Worked problems on a nanobody against adenine phosphoribosyltransferase from Microbacterium

Target, adenine phosphoribosyltransferase (possibly one domain of it): MDETPGIPETYTAQMGSQHVTLPVIPVSEDLSIALMMVIDQPVSVIETAGRELAAHFAGAAPDIVVAPATLGIPVAIEVTRALGLDDYVILQKTRKVHLGDALEAPVHAITSTSSASLLLDRARLDDIRGRRVLFVDDVISTGSSSGAALALLEQAGADIVGVGALLAEGDGWPDALASYADRLFALGRIPLFPR
Starting binder, a nanobody of 124 residues: EVQLVESGGGLVRAGGSLRLSCAASLRDPDYIVNLMGWFRQDPGKEREFVAAIVMSNGYTSYPDSVKGRFTISKDNARNAVYLQMNNLKPEDTAVYYCAVRAGRYGKSGRGLYWGQGTQVTVSS

Backbone model:
Amino acid sequence: MDETPGIPETYTAQMGSQHVTLPVIPVSEDLSIALMMVIDQPVSVIETAGRELAAHFAGAAPDIVVAPATLGIPVAIEVTRALGLDDYVILQKTRKVHLGDALEAPVHAITSTSSASLLLDRARLDDIRGRRVLFVDDVISTGSSSGAALALLEQAGADIVGVGALLAEGDGWPDALASYADRLFALGRIPLFPR
Amino acid sequence: EVQLVESGGGLVRAGGSLRLSCAASLRDPDYIVNLMGWFRQDPGKEREFVAAIVMSNGYTSYPDSVKGRFTISKDNARNAVYLQMNNLKPEDTAVYYCAVRAGRYGKSGRGLYWGQGTQVTVSS
């Protein structure tokens, strides 16, 4: 346990109508974060958050929800359910056997981080091309990962009608996602904890 | 694939109430209605979201401009929704369009279908 003066052990974030208490953990020598592990949250917490996020975007009339693996998956499911939709698309971060000959080239063109890449299953292009897409994730931080995902979706022909997150972290994402400023929404905000 | 029958519009004084109705007729027996609601539009302006309800679970959505004054409800047996509009203001004057999202059960993709619109006029 690394304790730095002035950095709390936990942070209670407002997330829509809910409050969630998150552990604050070091992620580098210079930085701690309030860690939102969607997979450790009660079903009722994620269901309520998904419902509230969906309510914000209902007026945009999205056709399909898209999220990145892995922690975006529970968010995508609950938002899809709450919008009265029955299908969603997950962007993969590693090649899986079911992807086969996926659109690695488009992901290759936009991914930049060490061995990290985003993959869109070619079999899902018809679910995205020309469709009104709501992109969601658990946490948007710098916005660079979300930006890469959105660029891939636009290359696939998506009409991005919304960008949603449970929590927005720090202050970098507004600049990184400036072209989506009028359709971007998070249920809550969490600070970064510089060390 | 989906036909909508809207009713309930008209002229009302400020502070009054109206109730809009919308029923969906499905030509394909395998179609289900997922989401129903209303948008409204003044001439020369963008269409504005008013209310929606998810038919399977009753989740509702409203913008701040109507929250607390408008209530949407559903009747699954009729594939119908109702918009109770209370404490109406001149600013609520618009053409109200029923909107329905529907598609085949178990298949991806949902179509968005619109009614012909019904006029609501609120006089001061």

Residues are numbered sequentially along each chain as shown, not by an antibody scheme. The enzyme salvages adenine by converting it to AMP. The nanobody's site on it combines helix residues (Glu47, Arg51, Ala55, Ala58, Gly59, Arg81, Ala82, Leu83 and Asp127) with loop residues (Ala61, Pro62, Asp63, Gly84, Leu85, Asp86, Asp87, Arg129, Gly130 and Arg131). It therefore offers small greasy patches beside a cluster of acids, with several arginines close by.

In the starting model, the binder's framework residues Phe39 and Phe49 rest on target Gly59, and Phe49 also on Ala58. CDR1 and CDR2 cover the helices and Gly84, while CDR3 reaches the acidic loops. Every structure and every verdict on binding below is computed; none has been measured in a laboratory. Each variant is compared with the current lead, which is the best design up to that point.

1. Q: Two CDR3 substitutions are made together: arginine 101 to aspartate and serine 108 to lysine. In the starting binder, Arg101 forms a salt bridge with target Asp63, hydrogen-bonds through its side chain to the backbone of Ala61 and Pro62, and packs on Leu85. Ser108 packs on target Asp87. Does this pair reduce the binder's affinity for the target?

A: Yes, predicted affinity falls by a large margin, and the starting binder stays the current lead. The model finds no dependable placement for either new side chain. A likely reason is charge: Asp101 would bring a negative group towards Asp63, where a positive one had been. The two substitutions are not separated, so Lys108's share is unknown.

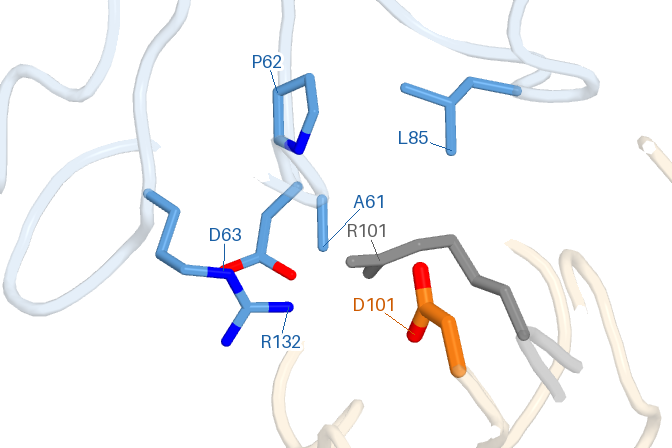
Close-up of arginine 101 to aspartate, old side chain gray and new one orange, with target residues Ala61, Pro62, Asp63, Leu85 and Arg132 in blue. These views use one predicted model apiece and draw its polar contacts as dashes; the text goes by what most predictions agree on, which may be fewer bonds.

2. Q: In CDR2, the substitution is tyrosine 59 to glutamate. Tyr59 hydrogen-bonds to target Glu47 and packs on Arg51 and Ala82. Is it true, as my colleague thinks, that this variant binds the target more poorly than the current lead? I would value your opinion.

A: Yes, your colleague's view matches the prediction, and the modelled loss is large. The lead is unchanged. No reliable pose emerges for Glu59. The substitution removes an aromatic ring and sets a second acid near Glu47, so repulsion and lost packing probably both contribute.

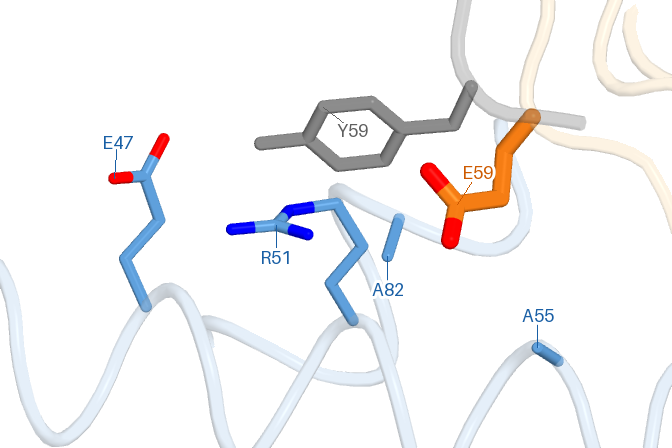
Close-up of tyrosine 59 to glutamate, with target residues Glu47, Arg51, Ala55 and Ala82.

3. Q: In CDR1, the substitution is leucine 35 to lysine. Leu35 lies at the edge of the contact, only grazing target Leu83. Does the change give this binder better affinity for the target than the current lead has?

A: No, the predicted affinity is much poorer, and the lead stands. The model cannot place the variant with confidence. Lysine's charge is probably unwelcome beside a greasy leucine, though so light a contact does not by itself account for so large a drop.

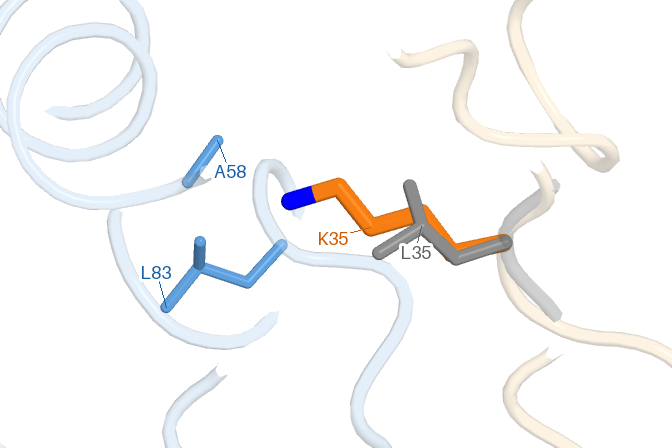
Close-up of leucine 35 to lysine, the variant laid onto the earlier design's pose, with target residues Ala58 and Leu83.

4. Q: In CDR3, the substitution is arginine 110 to phenylalanine. Arg110 forms a salt bridge with target Asp86. What does the change do to the binder's affinity for the target?

A: It lowers it, by prediction: the variant is plainly worse, though not among the steepest falls so far. The lead is kept. Phe110 has no trustworthy position in the model. Phenylalanine carries no charge to pair with Asp86, which is the simplest explanation.

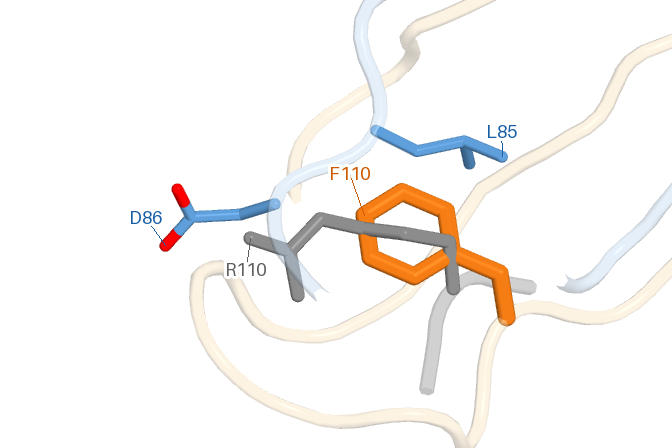
Close-up of arginine 110 to phenylalanine, with target residues Leu85 and Asp86.

5. Q: Also in CDR3, the substitution is glycine 106 to leucine. Gly106 comes close to target Asp86 but makes only marginal contact. Does the variant outperform the current lead at binding?

A: No, it is predicted to underperform, again by a plain margin, and the lead does not change. The pose is too uncertain to assign contacts to Leu106. A bulky, greasy side chain has little to offer an aspartate, which may be why it does not help.

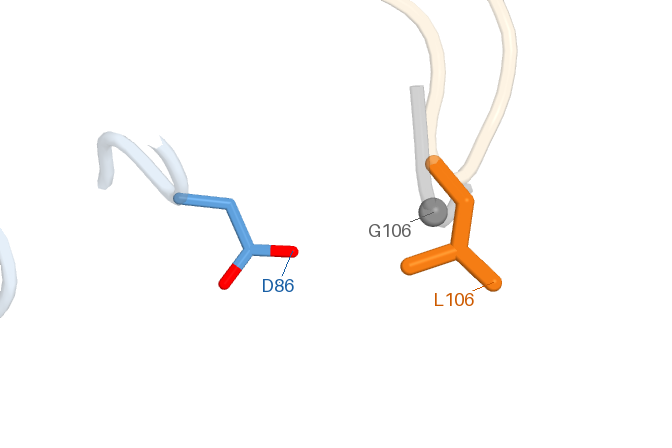
Close-up of glycine 106 to leucine, with target residue Asp86.

6. Q: In CDR2, the substitution is valine 54 to methionine. Val54 packs on target Gly84. Does it reduce the binder's affinity for the target?

A: No, predicted affinity seems steady, and with no gain the lead is retained. Met54 sits loosely near Arg81, Ala82 and Gly84. Elsewhere, binder Lys107 now packs on Asp87 but lies near the like-charged Arg124. Tyr59 loses its hydrogen bond to Glu47 and its packing on Ala82, and Arg101 loses its bond to the backbone of Ala61. Both side chains at 54 are uncharged and greasy, which may be why the exchange is tolerated.

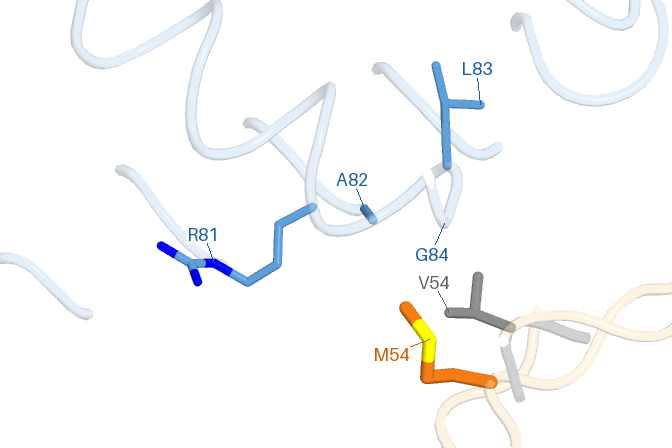
Close-up of valine 54 to methionine, with target residues Arg81, Ala82, Leu83 and Gly84.

7. Q: Two CDR2 substitutions come together: tyrosine 59 to arginine and serine 61 to glycine. Tyr59 hydrogen-bonds to target Glu47 and packs on Arg51 and Ala82, while Ser61 packs on Ala55. Is it true, as my colleague thinks, that this double variant binds more poorly than the current lead?

A: Yes, the prediction sides with your colleague, and by a wide margin. The lead holds. Neither new residue can be placed reliably. Arg59 could in principle attract Glu47, but it would also bring a positive charge near Arg51, and Gly61 has no side chain to rest on Ala55. This trial cannot divide the loss between them.

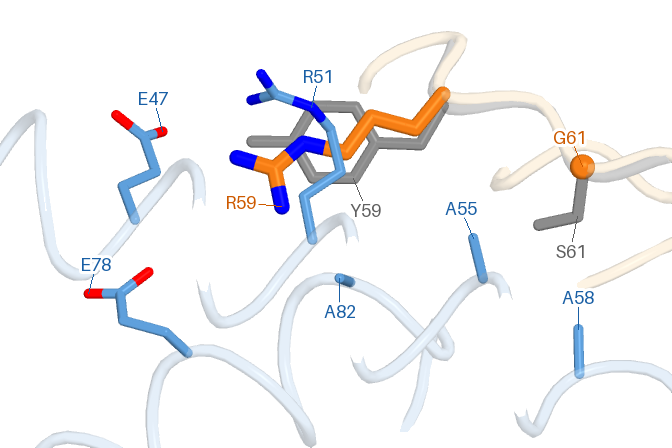
Close-up of tyrosine 59 to arginine and serine 61 to glycine, the variant laid onto the earlier design's pose, with target residues Glu47, Arg51, Ala55, Ala58, Glu78 and Ala82.

8. Q: In CDR2, the substitution is asparagine 57 to tyrosine. Asn57 makes no lasting contact with the target. Does the change give this binder better affinity than the current lead has?

A: Yes, predicted affinity is better, and this variant becomes the current lead. Tyr57 packs on target Arg81 and hydrogen-bonds to it. A broad aromatic ring with a polar hydroxyl suits an arginine, so a formerly idle position probably now contributes.

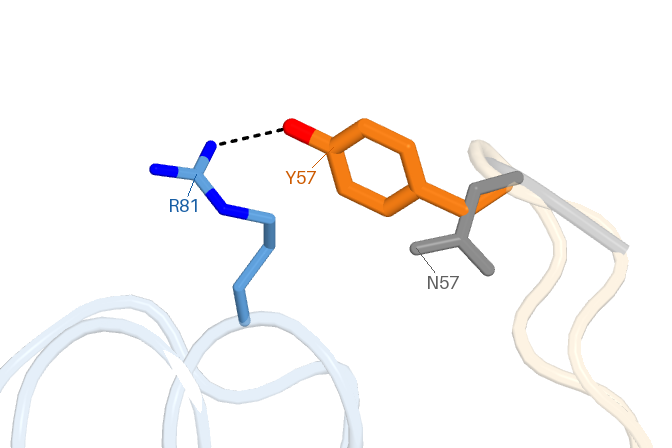
Close-up of asparagine 57 to tyrosine, with target residue Arg81.

9. Q: On the new lead, the substitution is tyrosine 59 to histidine. Tyr59 still hydrogen-bonds to target Glu47 and packs on Arg51 and Ala82. What does the change do to the binder's affinity for the target?

A: It lowers it sharply, by prediction, and the lead carrying Tyr57 remains. No firm pose is found for His59. Histidine is aromatic and polar but smaller than tyrosine, so it may not fill the same space or reach the same partners.

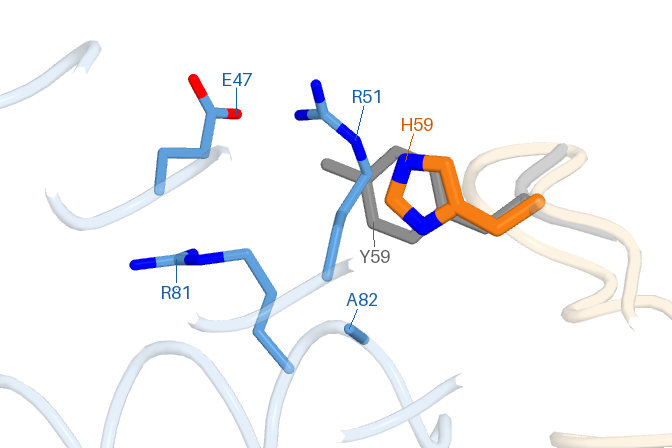
Close-up of tyrosine 59 to histidine, with target residues Glu47, Arg51, Arg81 and Ala82.

10. Q: In CDR3, the substitution is arginine 101 to tyrosine. In the current lead, Arg101 forms a salt bridge with target Asp63, hydrogen-bonds to the backbone of Pro62 and packs on Leu85. Does the variant outperform the current lead at binding?

A: No, it is expected to underperform badly, and the lead is unchanged. The model gives Tyr101 no settled place. Tyrosine can pack and hydrogen-bond, but it has no positive charge to offer Asp63, and that is the likely weakness.

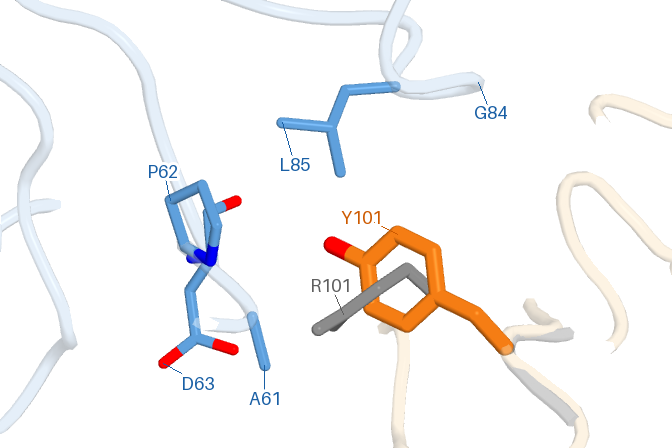
Close-up of arginine 101 to tyrosine, the variant laid onto the earlier design's pose, with target residues Ala61, Pro62, Asp63, Gly84 and Leu85.

11. Q: In CDR2, the substitution is tyrosine 57 to aspartate. Tyr57 packs on target Arg81 and hydrogen-bonds to it. Does the change reduce the binder's affinity for the target?

A: Yes, predicted affinity drops heavily, and Tyr57 stays in the lead. Asp57 has no confident position. Aspartate loses the ring's packing surface, yet its charge is opposite to that of Arg81, so the contacts do not explain why the fall is so large.

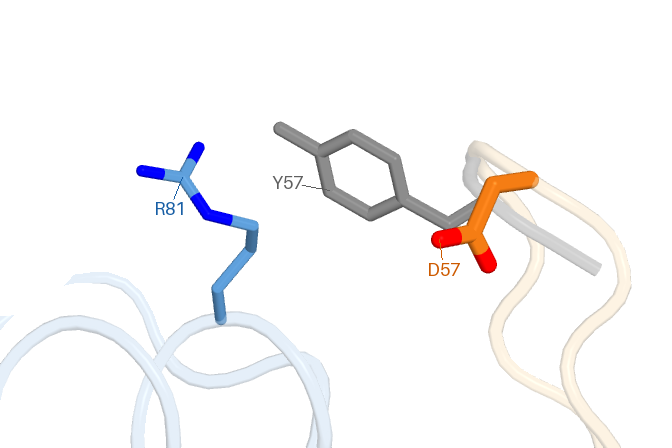
Close-up of tyrosine 57 to aspartate, the variant laid onto the earlier design's pose, with target residue Arg81.

12. Q: In CDR3, the substitution is glycine 106 to histidine. Gly106 again only skirts target Asp86. Is it true, as my colleague thinks, that this variant binds more poorly than the current lead?

A: No, binding is predicted to be comparable, and the lead stays as it was. His106 also only skirts Asp86. Nearby, binder Arg110 exchanges its salt bridge with Asp86 for one with Asp127, while coming close to the like-charged Arg131. One salt bridge replacing another may explain the even result.

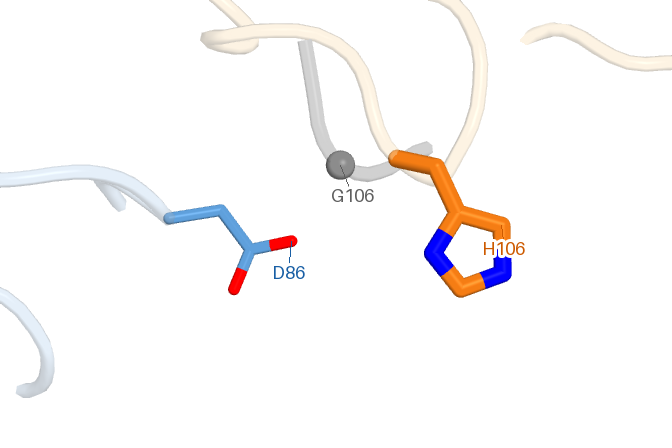
Close-up of glycine 106 to histidine, with target residue Asp86.

13. Q: In CDR2, the substitution is serine 61 to glycine, this time alone. Ser61 packs on target Ala55. Does it give this binder better affinity than the current lead has?

A: No, predicted affinity is far poorer, and the lead keeps Ser61. The model settles on no clear pose. Glycine has no side chain to pack on Ala55, but the size of the loss is surprising for so small a change. It does show that this substitution alone is costly in the model.

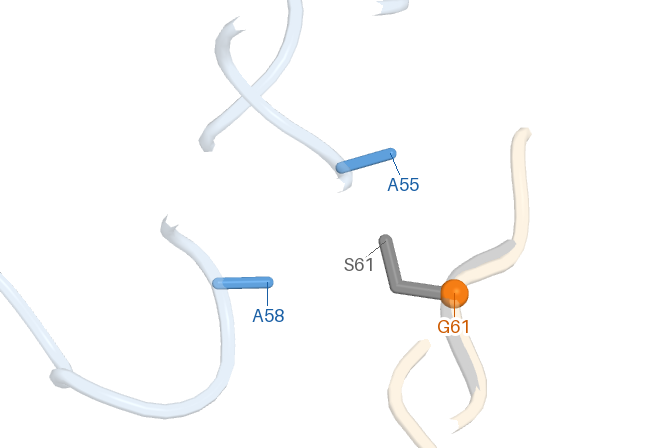
Close-up of serine 61 to glycine, the variant laid onto the earlier design's pose, with target residues Ala55 and Ala58.

14. Q: Two substitutions are paired: valine 54 to phenylalanine in CDR2 and serine 108 to histidine in CDR3. Val54 packs on target Leu83 and Gly84, and Ser108 lightly brushes Asp87. What does the pair do to the binder's affinity for the target?

A: It lowers it greatly, by prediction, so the lead carries on. Neither Phe54 nor His108 has a dependable position. Both are much larger than the residues they replace, so crowding is possible, but the trial does not show which one is at fault.

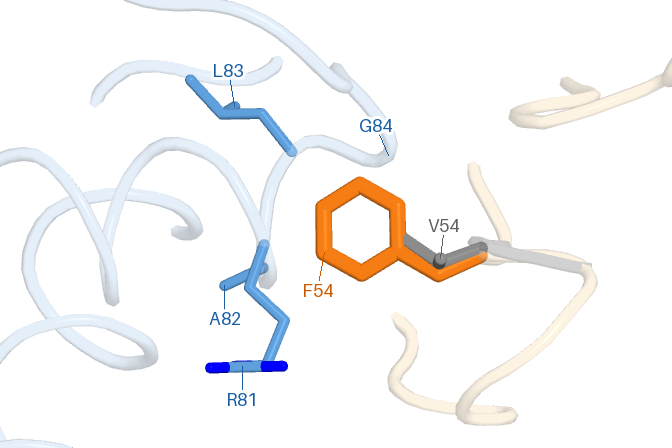
Close-up of valine 54 to phenylalanine, the variant laid onto the earlier design's pose, with target residues Arg81, Ala82, Leu83 and Gly84.

15. Q: Two substitutions are paired: asparagine 34 to arginine in CDR1 and tyrosine 105 to arginine in CDR3. Asn34 lightly touches target Gly84, and Tyr105 lightly touches Asp86. Does the double variant outperform the current lead at binding?

A: Yes, it is predicted to outperform by a large margin, and it becomes the current lead. Arg34 packs on Asp86 and forms a salt bridge with it, whereas Arg105 only hovers near that residue. Binder Ser108 now packs on Leu85, its side chain hydrogen-bonds to the backbone of Asp86, and its own backbone bonds to Asp87. Arg110 gives up its salt bridge with Asp86. Added positive charge facing an acidic loop probably helps, but the pair was not tested apart.

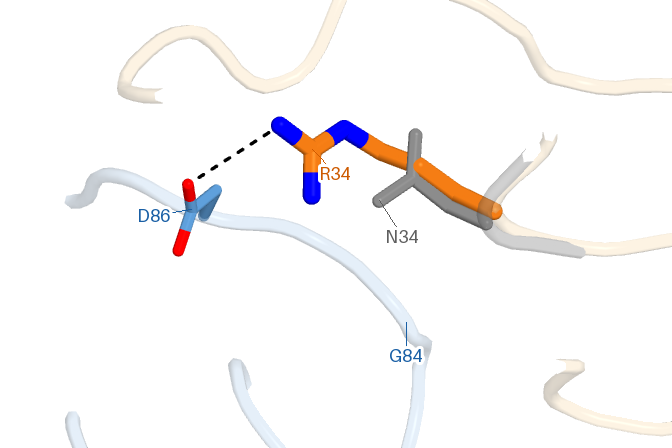
Close-up of asparagine 34 to arginine, with target residues Gly84 and Asp86.

16. Q: In CDR1, the substitution is tyrosine 31 to leucine. Tyr31 makes no lasting contact with the target. Does it reduce the binder's affinity for the target?

A: No, predicted affinity increases, and the variant becomes the current lead. Leu31 makes no lasting contact either, so the interface offers no explanation for the gain.

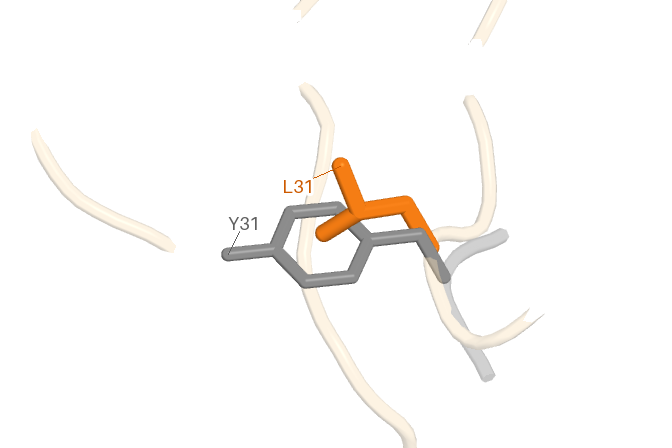
Close-up of tyrosine 31 to leucine, with no target residue close enough to be drawn.

The best design overall is this variant, with Leu31, Arg34, Tyr57 and Arg105 in place of the starting residues: EVQLVESGGGLVRAGGSLRLSCAASLRDPDLIVRLMGWFRQDPGKEREFVAAIVMSYGYTSYPDSVKGRFTISKDNARNAVYLQMNNLKPEDTAVYYCAVRAGRRGKSGRGLYWGQGTQVTVSS

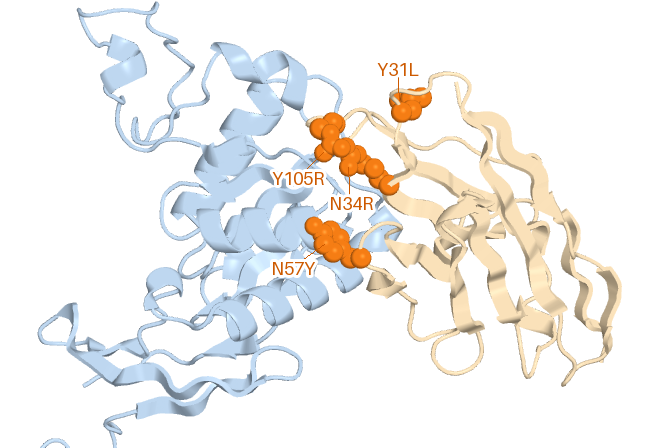
The whole final complex, target pale blue and binder pale orange, with the side chains that differ from the start shown as orange spheres.

What does this target want from a binder? The final design is predicted to bind far better than the start, and its modelled interface is confident. In CDR2, the predictions favor tyrosine at 59, beside Glu47, Arg51 and Ala82: glutamate and histidine each fail alone, and arginine fails in a pair. They favor serine over glycine at 61, against Ala55, and tyrosine at 57, against Arg81, over both asparagine and aspartate. At 54, a modest greasy residue suits Leu83 and Gly84; methionine matches valine, while phenylalanine is doubtful, having failed only alongside another change.

The acidic loops call for positive charge. Arginine at 101 is favored for Asp63, since tyrosine fails there and aspartate fails in a pair. Arginine at 34 engages Asp86 in the best model, though its benefit is not separated from that of Arg105. Arginine at 110 beat phenylalanine when it was paired with Asp86; in the final model it packs on Arg131 instead, despite the like charge. Lys107 forms salt bridges with Asp87 and Asp127. Ser108 makes several hydrogen bonds to Asp86 and Asp87, and both of its replacements appeared only in losing pairs.

The predictions advise against a leucine at 106, where glycine and histidine fare alike, and against a lysine at 35, near Leu83. They also advise against placing acids near Glu47 or Asp63. Finally, position 31 is a reminder that a residue with no visible contact can still shift the prediction, for reasons the model's contacts do not reveal.